Q: What is the target, and where does the binder sit?

A: It is a putative ATP-dependent zinc protease domain-containing protein from a Candidatus Woesearchaeota archaeon. The site spans strands, loops and part of a helix, mixing hydrophobic side chains with lysines.

Q: The target sequence is MEKRAVYKGKSVVGLVEDVTVFGKNKGKKLRARIDTGATKSSIDKDLVKELGIGPVIGKRWVKSAHGTTLRPVVKIKIKLSKRKMNYKFTIADRKHMRYKILIGQNILQKHFLIDPSK

The starting 91-residue minibinder is MKKKKLTVEEYYKEFSKFLNELDKENDISWSVILQMFKILIKRLEENGVKGKMFEKEREFLMIFVPYLPEPEEISEENKKKFEEFLDRLFQ

This is the structural model for those sequences.
């Protein structure tokens, strides 16, 4: 059962995965946090600027212990575990976070299974 | 006579609260939000709050201005609500 990459037609991912993020003129491969506790995915603002990602297609109010803030929403093409598709991301300031990309439930729920041991 | 001064963070929190409530009622666009933000900054400067104090918030919002649709007019109803908010904020 070691290294199962696919199970019942879904891609198996661990808690951290390689993701290729495609921008206007280039792509970038980096490590992303897989977070089943996050309803929506997020990406760091500096990475969005670096890759020329846009246009803004929406907005999302994000609630935290310090209040409610408004975040832009963009659609980004990514490759995660051989799946290359467009997904919605909120843009956040992740300057001090280990992972500049957080993959949340909006991406995980349809095509992925989580194996924390992977 | 002596009015209560807010910190930059408190001004932004009040504005965010106003926008959230307005958005729940009216689903306002990014164009309207950015126009209101621009007006808020002008009123803060007129009331002695320096623009440098909003640099992080301003920088974050301005990243996406070139990618937004053409400006739309703020409705008279929403304009009135915003002016009442500004009046309360700057008593």

How do they meet?

A: The binder's first helix lies against target W61, while binder D23 and D27 pair with target K59. Binder W30, in the second helix, rests on target V56, K59, L70, R71 and P72. The third helix covers target K45 and I91. Every structure and binding verdict here is a prediction from modelling, not a measurement.

Q: Would K13Q/P66Y/Y67F be worth keeping?

A: Yes, predicted binding improves. Binder Q13 gains a hydrogen bond to the target's H66 backbone, Y66 reaches target K49, and F67 settles on target V56, which the tyrosine only grazed. The binder shifts, and its F60 loses contacts. No substitution can take sole credit, and all three enter the baseline.

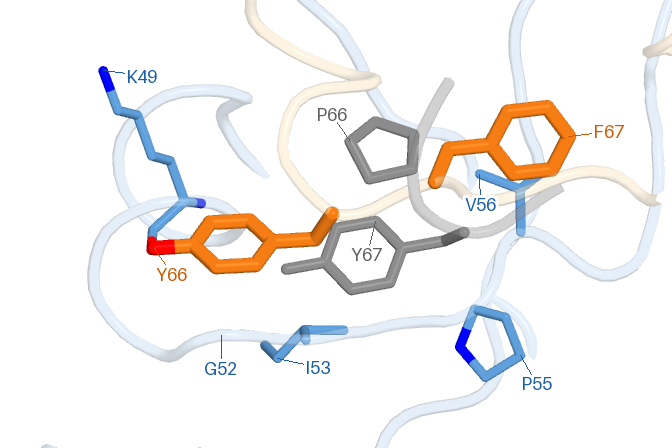
Y67F and P66Y near target K49, P55 and V56, with old side chains gray, new ones orange and target residues blue. These views use one predicted model apiece and draw its polar contacts as dashes; only those that persist from model to model count as bonds in the text.

Q: If the baseline acquires N20K/W30Y/I33Q/F64S, which way does binding move?

A: Sharply downward in the prediction, with no reliable placement of the binder. Tyrosine probably cannot fill W30's broad footprint or reproduce its hydrogen bond to the target's G58 backbone. Glutamine also brings polarity where I33 touched target K59 and L70.

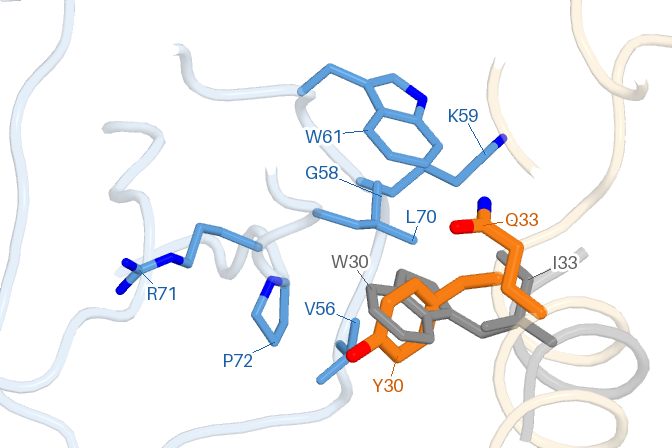
W30Y and I33Q overlaid on the baseline pose, near target G58, K59, L70 and P72.

Q: My colleague thinks S16A/I33F/F60L binds more poorly than the baseline. Is that true?

A: Yes, it is predicted to be far poorer, and its position is uncertain. Binder S16 and F60 make little contact in this baseline, so one suspect is F33, whose ring may crowd target K59 and L70.

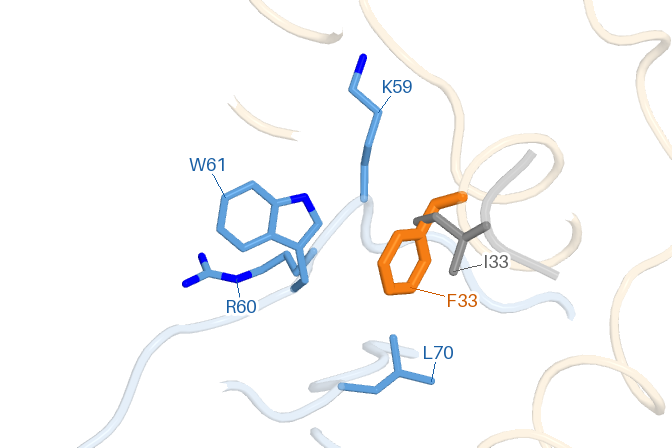
I33F near target K59, W61 and L70.

Q: Is Q13L/D23I/E59K worth adopting?

A: No, predicted binding collapses, leaving no dependable complex. Isoleucine cannot supply D23's salt bridge to target K59 or its hydrogen bond to target W61, and leucine lacks Q13's polar tip. E59K also adds positive charge near target lysines.

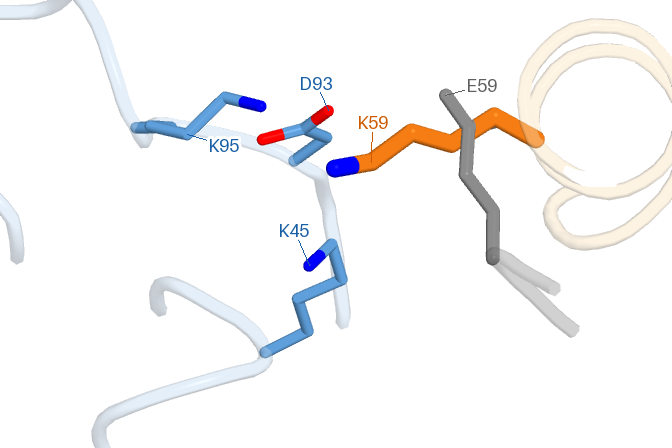
E59K overlaid on the baseline pose, near target K45, D93 and K95.

Q: Where would L19R/I28L take binding?

A: Far downward, with no settled arrangement predicted. Binder I28 bonds to target K59 through backbone atoms, which leucine shares. The likelier problem is charged arginine replacing the hydrophobic L19 against target W61.

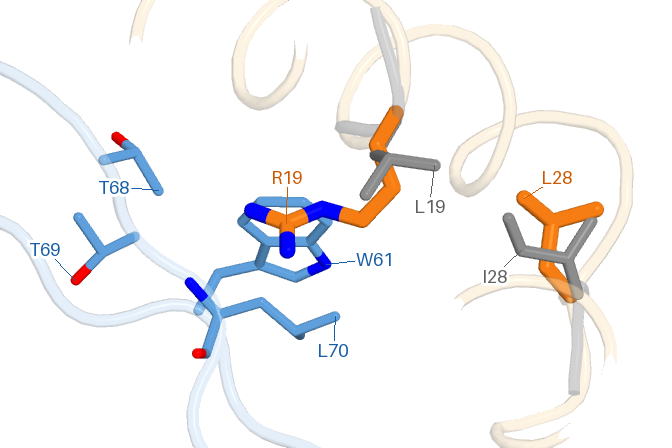
L19R and I28L overlaid on the baseline pose, near target W61, T68 and L70.

Q: Is my colleague right that N20H/D23N/M62F/F67Y binds less well?

A: Yes, much less well by prediction, and the docking is unresolved. Asparagine keeps D23's shape but loses the charge that pairs with target K59. F67Y also restores a hydroxyl near the nonpolar target V56. Either could contribute.

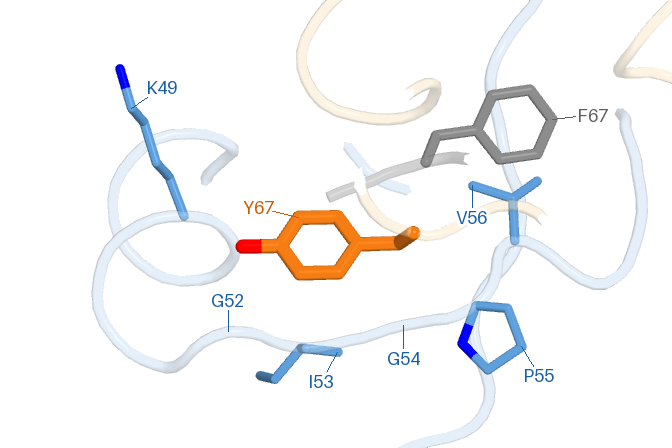
F67Y near target G54, P55 and V56.

Q: Would D23A/W30F/I63P merit keeping?

A: No, computed binding falls steeply, without a trustworthy pose. Alanine removes D23's polar contacts, and phenylalanine lacks the ring NH that lets tryptophan bond to the target's G58 backbone. Proline may disrupt the third helix where I63 meets target P72.

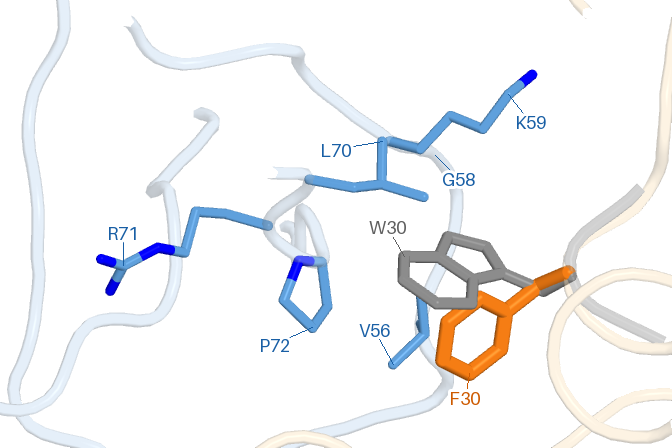
W30F overlaid on the baseline pose, near target V56, G58, L70 and P72.

Q: Suppose the baseline takes D23E/D27P/V49I/Y66F. Which direction then?

A: Steeply down, the prediction says, with no clear binding position. Both binder acids that hold target K59 change: one lengthens, and the other becomes proline, losing its charge and constraining the loop. That pairing may need precise geometry as well as charge.

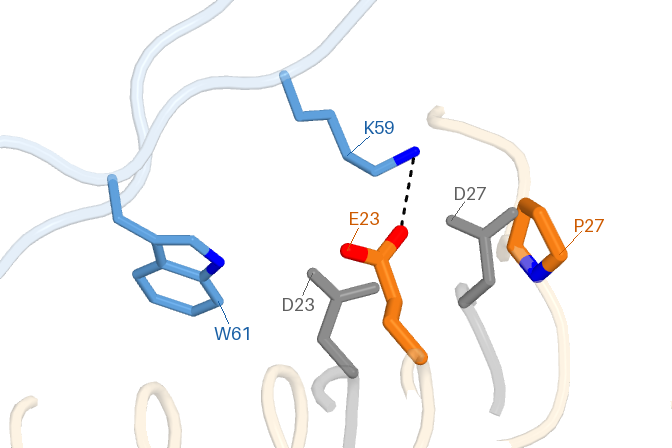
D23E and D27P near target K59 and W61.

Q: My colleague expects L19G/E59I/Y66D to bind more weakly. Do you agree?

A: Yes, predicted binding is far weaker and the placement doubtful. Glycine removes L19's contact with target W61 and tends to loosen helices. Aspartate could attract target K49, but gives up the ring that lay along it.

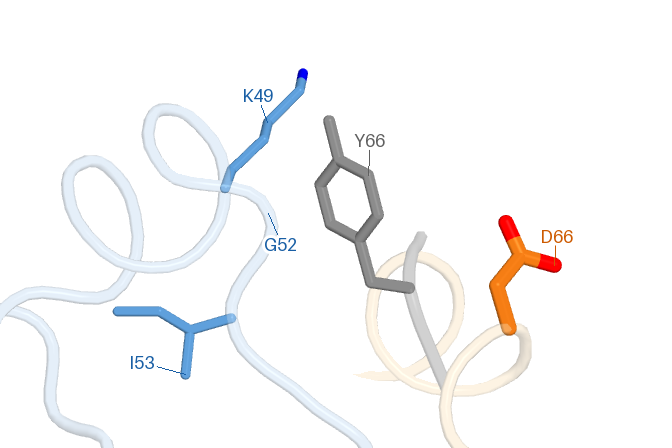
Y66D overlaid on the baseline pose, near target K49, G52 and I53.

Q: Should L19F/N20Q/D27E be kept?

A: No, predicted binding declines, and no convincing complex emerges. These substitutions are chemically conservative, but each enlarges a side chain touching target W61 or K59, so the fit there may be tight.

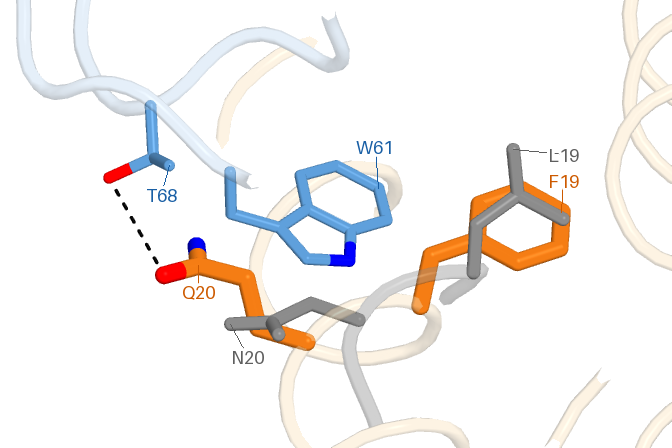
N20Q and L19F near target W61 and T68.

Q: Which way would M62I/I63M/F64Q push binding?

A: Downward in the model, with the pose left uncertain. Of the three, only binder I63 has a steady contact in this baseline, with target P72. The contacts do little to explain the loss.

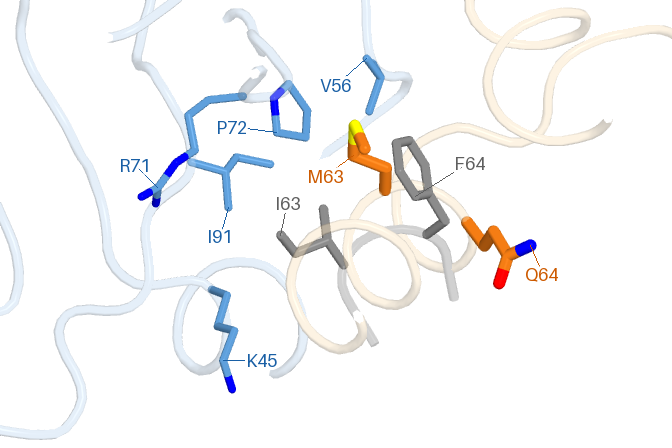
I63M and F64Q overlaid on the baseline pose, near target V56, P72 and I91.

Q: Does Q13H/S16G/D27S/Y66M bind more poorly, as my colleague suspects?

A: Yes, it is predicted to be far worse, with no secure placement. Serine cannot keep D27's salt bridge to target K59, and glycine may destabilize the first helix. The binder residues touching target H66 and K49 change too, so the cause is unclear.

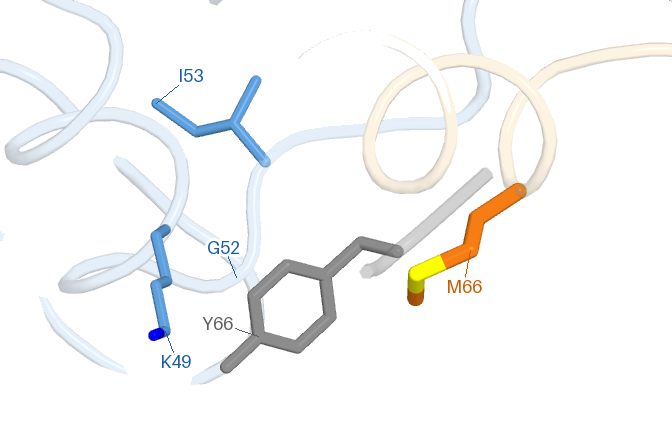
Y66M overlaid on the baseline pose, near target K49, G52 and I53.

Q: Is S16R/I28F/E59Q/F67L worth taking on?

A: No, expected binding drops heavily, and the binder finds no definite position. Arginine puts a long, charged chain where S16 skimmed target W61 and T68. Leucine may also cover target V56 less well than F67.

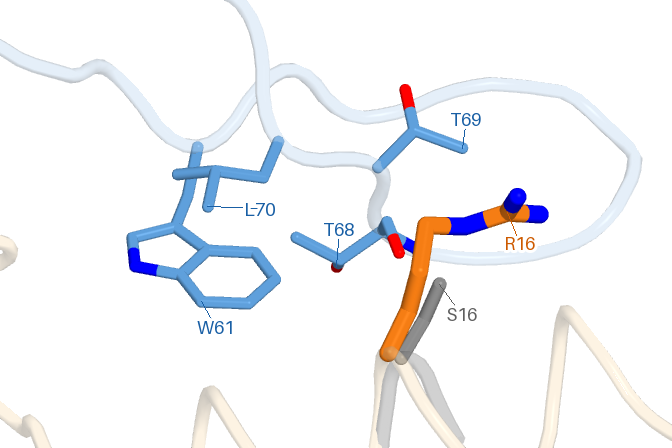
S16R overlaid on the baseline pose, near target W61, T68, T69 and L70.

Q: If the baseline acquires S16M/N20E, where does binding go?

A: Upward, by prediction, and both join the baseline. Binder M16 lies against target W61, T68 and T69, plausibly because a flexible, nonpolar chain fills space that serine left empty. E20 keeps asparagine's contact with target W61. Nearby, binder Y12 gains a hydrogen bond to target T69, and Q13 now touches target G67 and bonds to the T68 backbone.

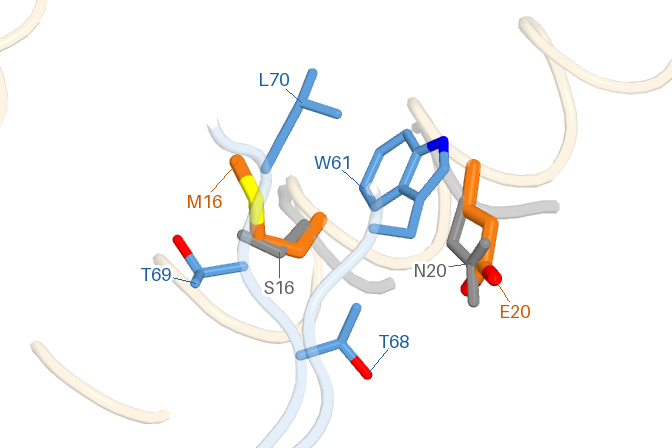
S16M and N20E near target W61, T68, T69 and L70.

Q: My colleague believes Y12F/Q13L/L19R/E20G binds worse than this baseline. Is that so?

A: Yes, far worse in the prediction, with no credible docking. Binder Y12 and Q13 lose the groups that bond to target T69 and T68. Both L19R and E20G also alter the surface facing target W61.

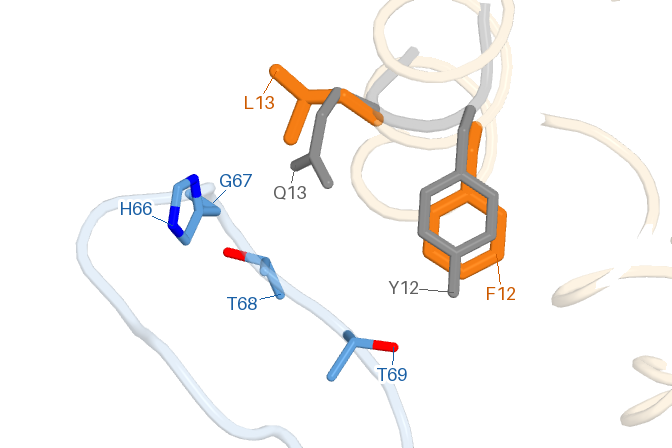
Q13L and Y12F overlaid on the baseline pose, near target G67, T68 and T69.

Q: Would M16W/E20V/I33V be worth retaining?

A: No, modelled binding plunges and the pose is unreliable. Rigid tryptophan may not fit where methionine lies among target W61, T68 and T69. The valines shorten side chains touching target W61 and L70, but their effects cannot be separated.

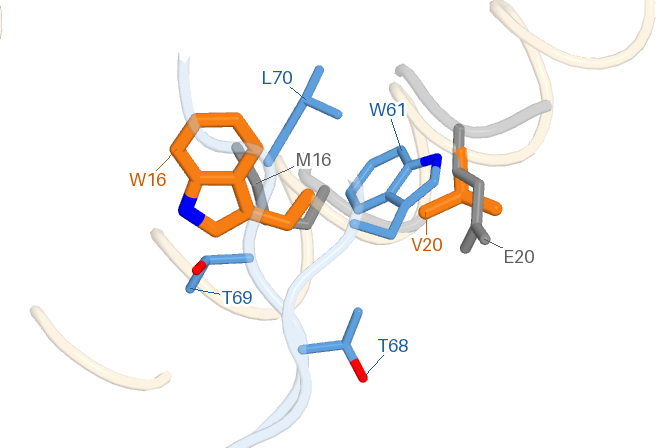
M16W and E20V near target W61, T68 and T69.

Q: In which direction would Q13K/I28L move binding?

A: Probably nowhere; the prediction stays about level, so the baseline stands. Binder K13 only brushes target H66, losing glutamine's bond to the T68 backbone. Binder Y12 loses its hydrogen bond, and M16 trades target T68 for L70. L28 keeps the backbone bond to target K59, which supports suspecting L19R in the earlier pair.

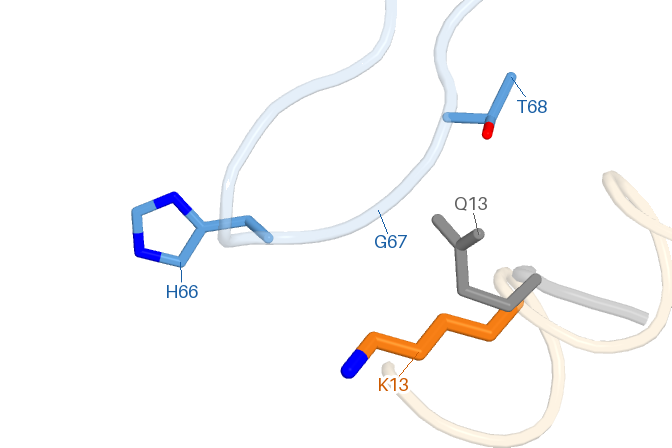
Q13K near target H66, G67 and T68.

Q: Is my colleague correct that Y11A/Y12F/F64S binds more weakly?

A: Yes, predicted binding is weaker. Without its hydroxyl, binder residue 12 loses target T69. Binder F64 rests on target V56 and P72 in this baseline, whereas polar serine makes no lasting contact. Position 11 has no steady contact either way.

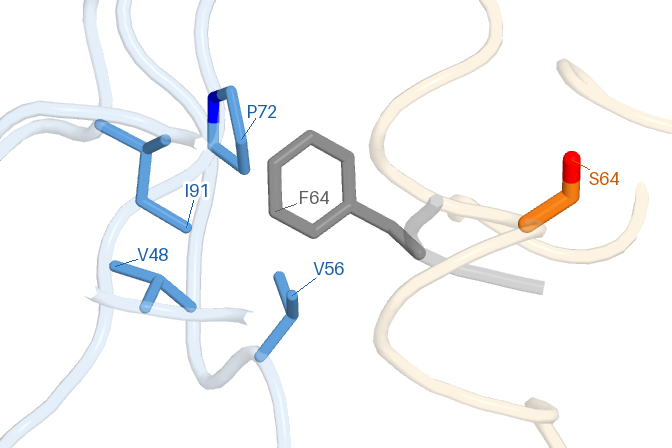
F64S near target V56, P72 and I91.

Q: If I33V/M62E/I63L/F64A were adopted, would it be worth keeping?

A: Yes, predicted binding improves, and all four carry forward. Binder A64 still touches target V56 and P72, suggesting that a small nonpolar group suffices. L63 meets target I91, where isoleucine touched K45. V33 keeps target L70 but loses K59, and E62 makes no steady contact. Salt bridges appear from binder K56 to target D93 and binder E59 to target K45, perhaps because the third helix seats differently. Binder Y12 also settles against target T69.

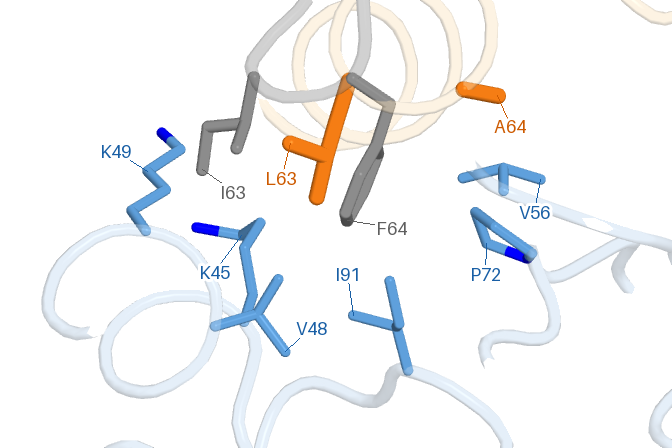
I63L and F64A near target K45, V56, P72 and I91.

Q: Which design is best overall?

A: That last variant, with a confidently modelled interface and far better predicted binding than the start. Its sequence is MKKKKLTVEEYYQEFMKFLEELDKENDISWSVVLQMFKILIKRLEENGVKGKMFEKEREFLELAVYFLPEPEEISEENKKKFEEFLDRLFQ

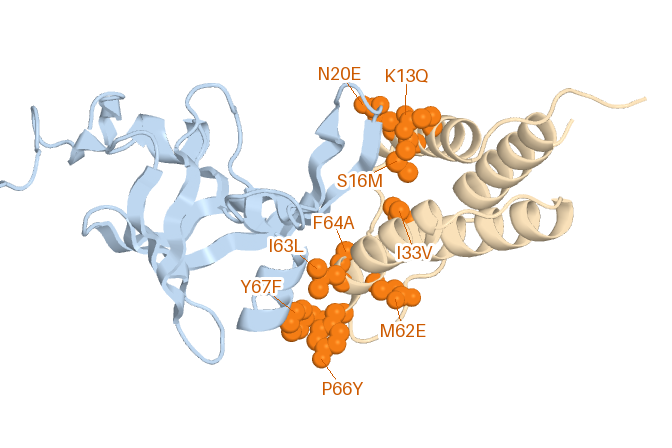
The final complex, with the target pale blue, the binder pale orange and side chains that differ from the start as orange spheres.

Q: What does this target want from a binder?

A: The predictions favor tryptophan at binder position 30, spanning target V56 to P72, and aspartates at 23 and 27 for target K59. Around target W61 they favor M16, L19 and E20, which also pairs with target K63 in the final model. Binder Y12 and Q13 supply hydrogen bonds to target T69 and T68, though lysine at 13 is tolerated alongside L28.

They also favor nonpolar side chains at binder positions 33, 60, 63, 64 and 67, against target L70, I91, V56 and P55. Around these, binder K56, E57 and E59 complement target D93, R71 and K45.

Variants that replace binder W30, D23, D27 or L19 all fare worse in the predictions, as do those with glycine in the first helix or a polar residue at 64. Because substitutions always come in groups, these are patterns rather than isolated effects.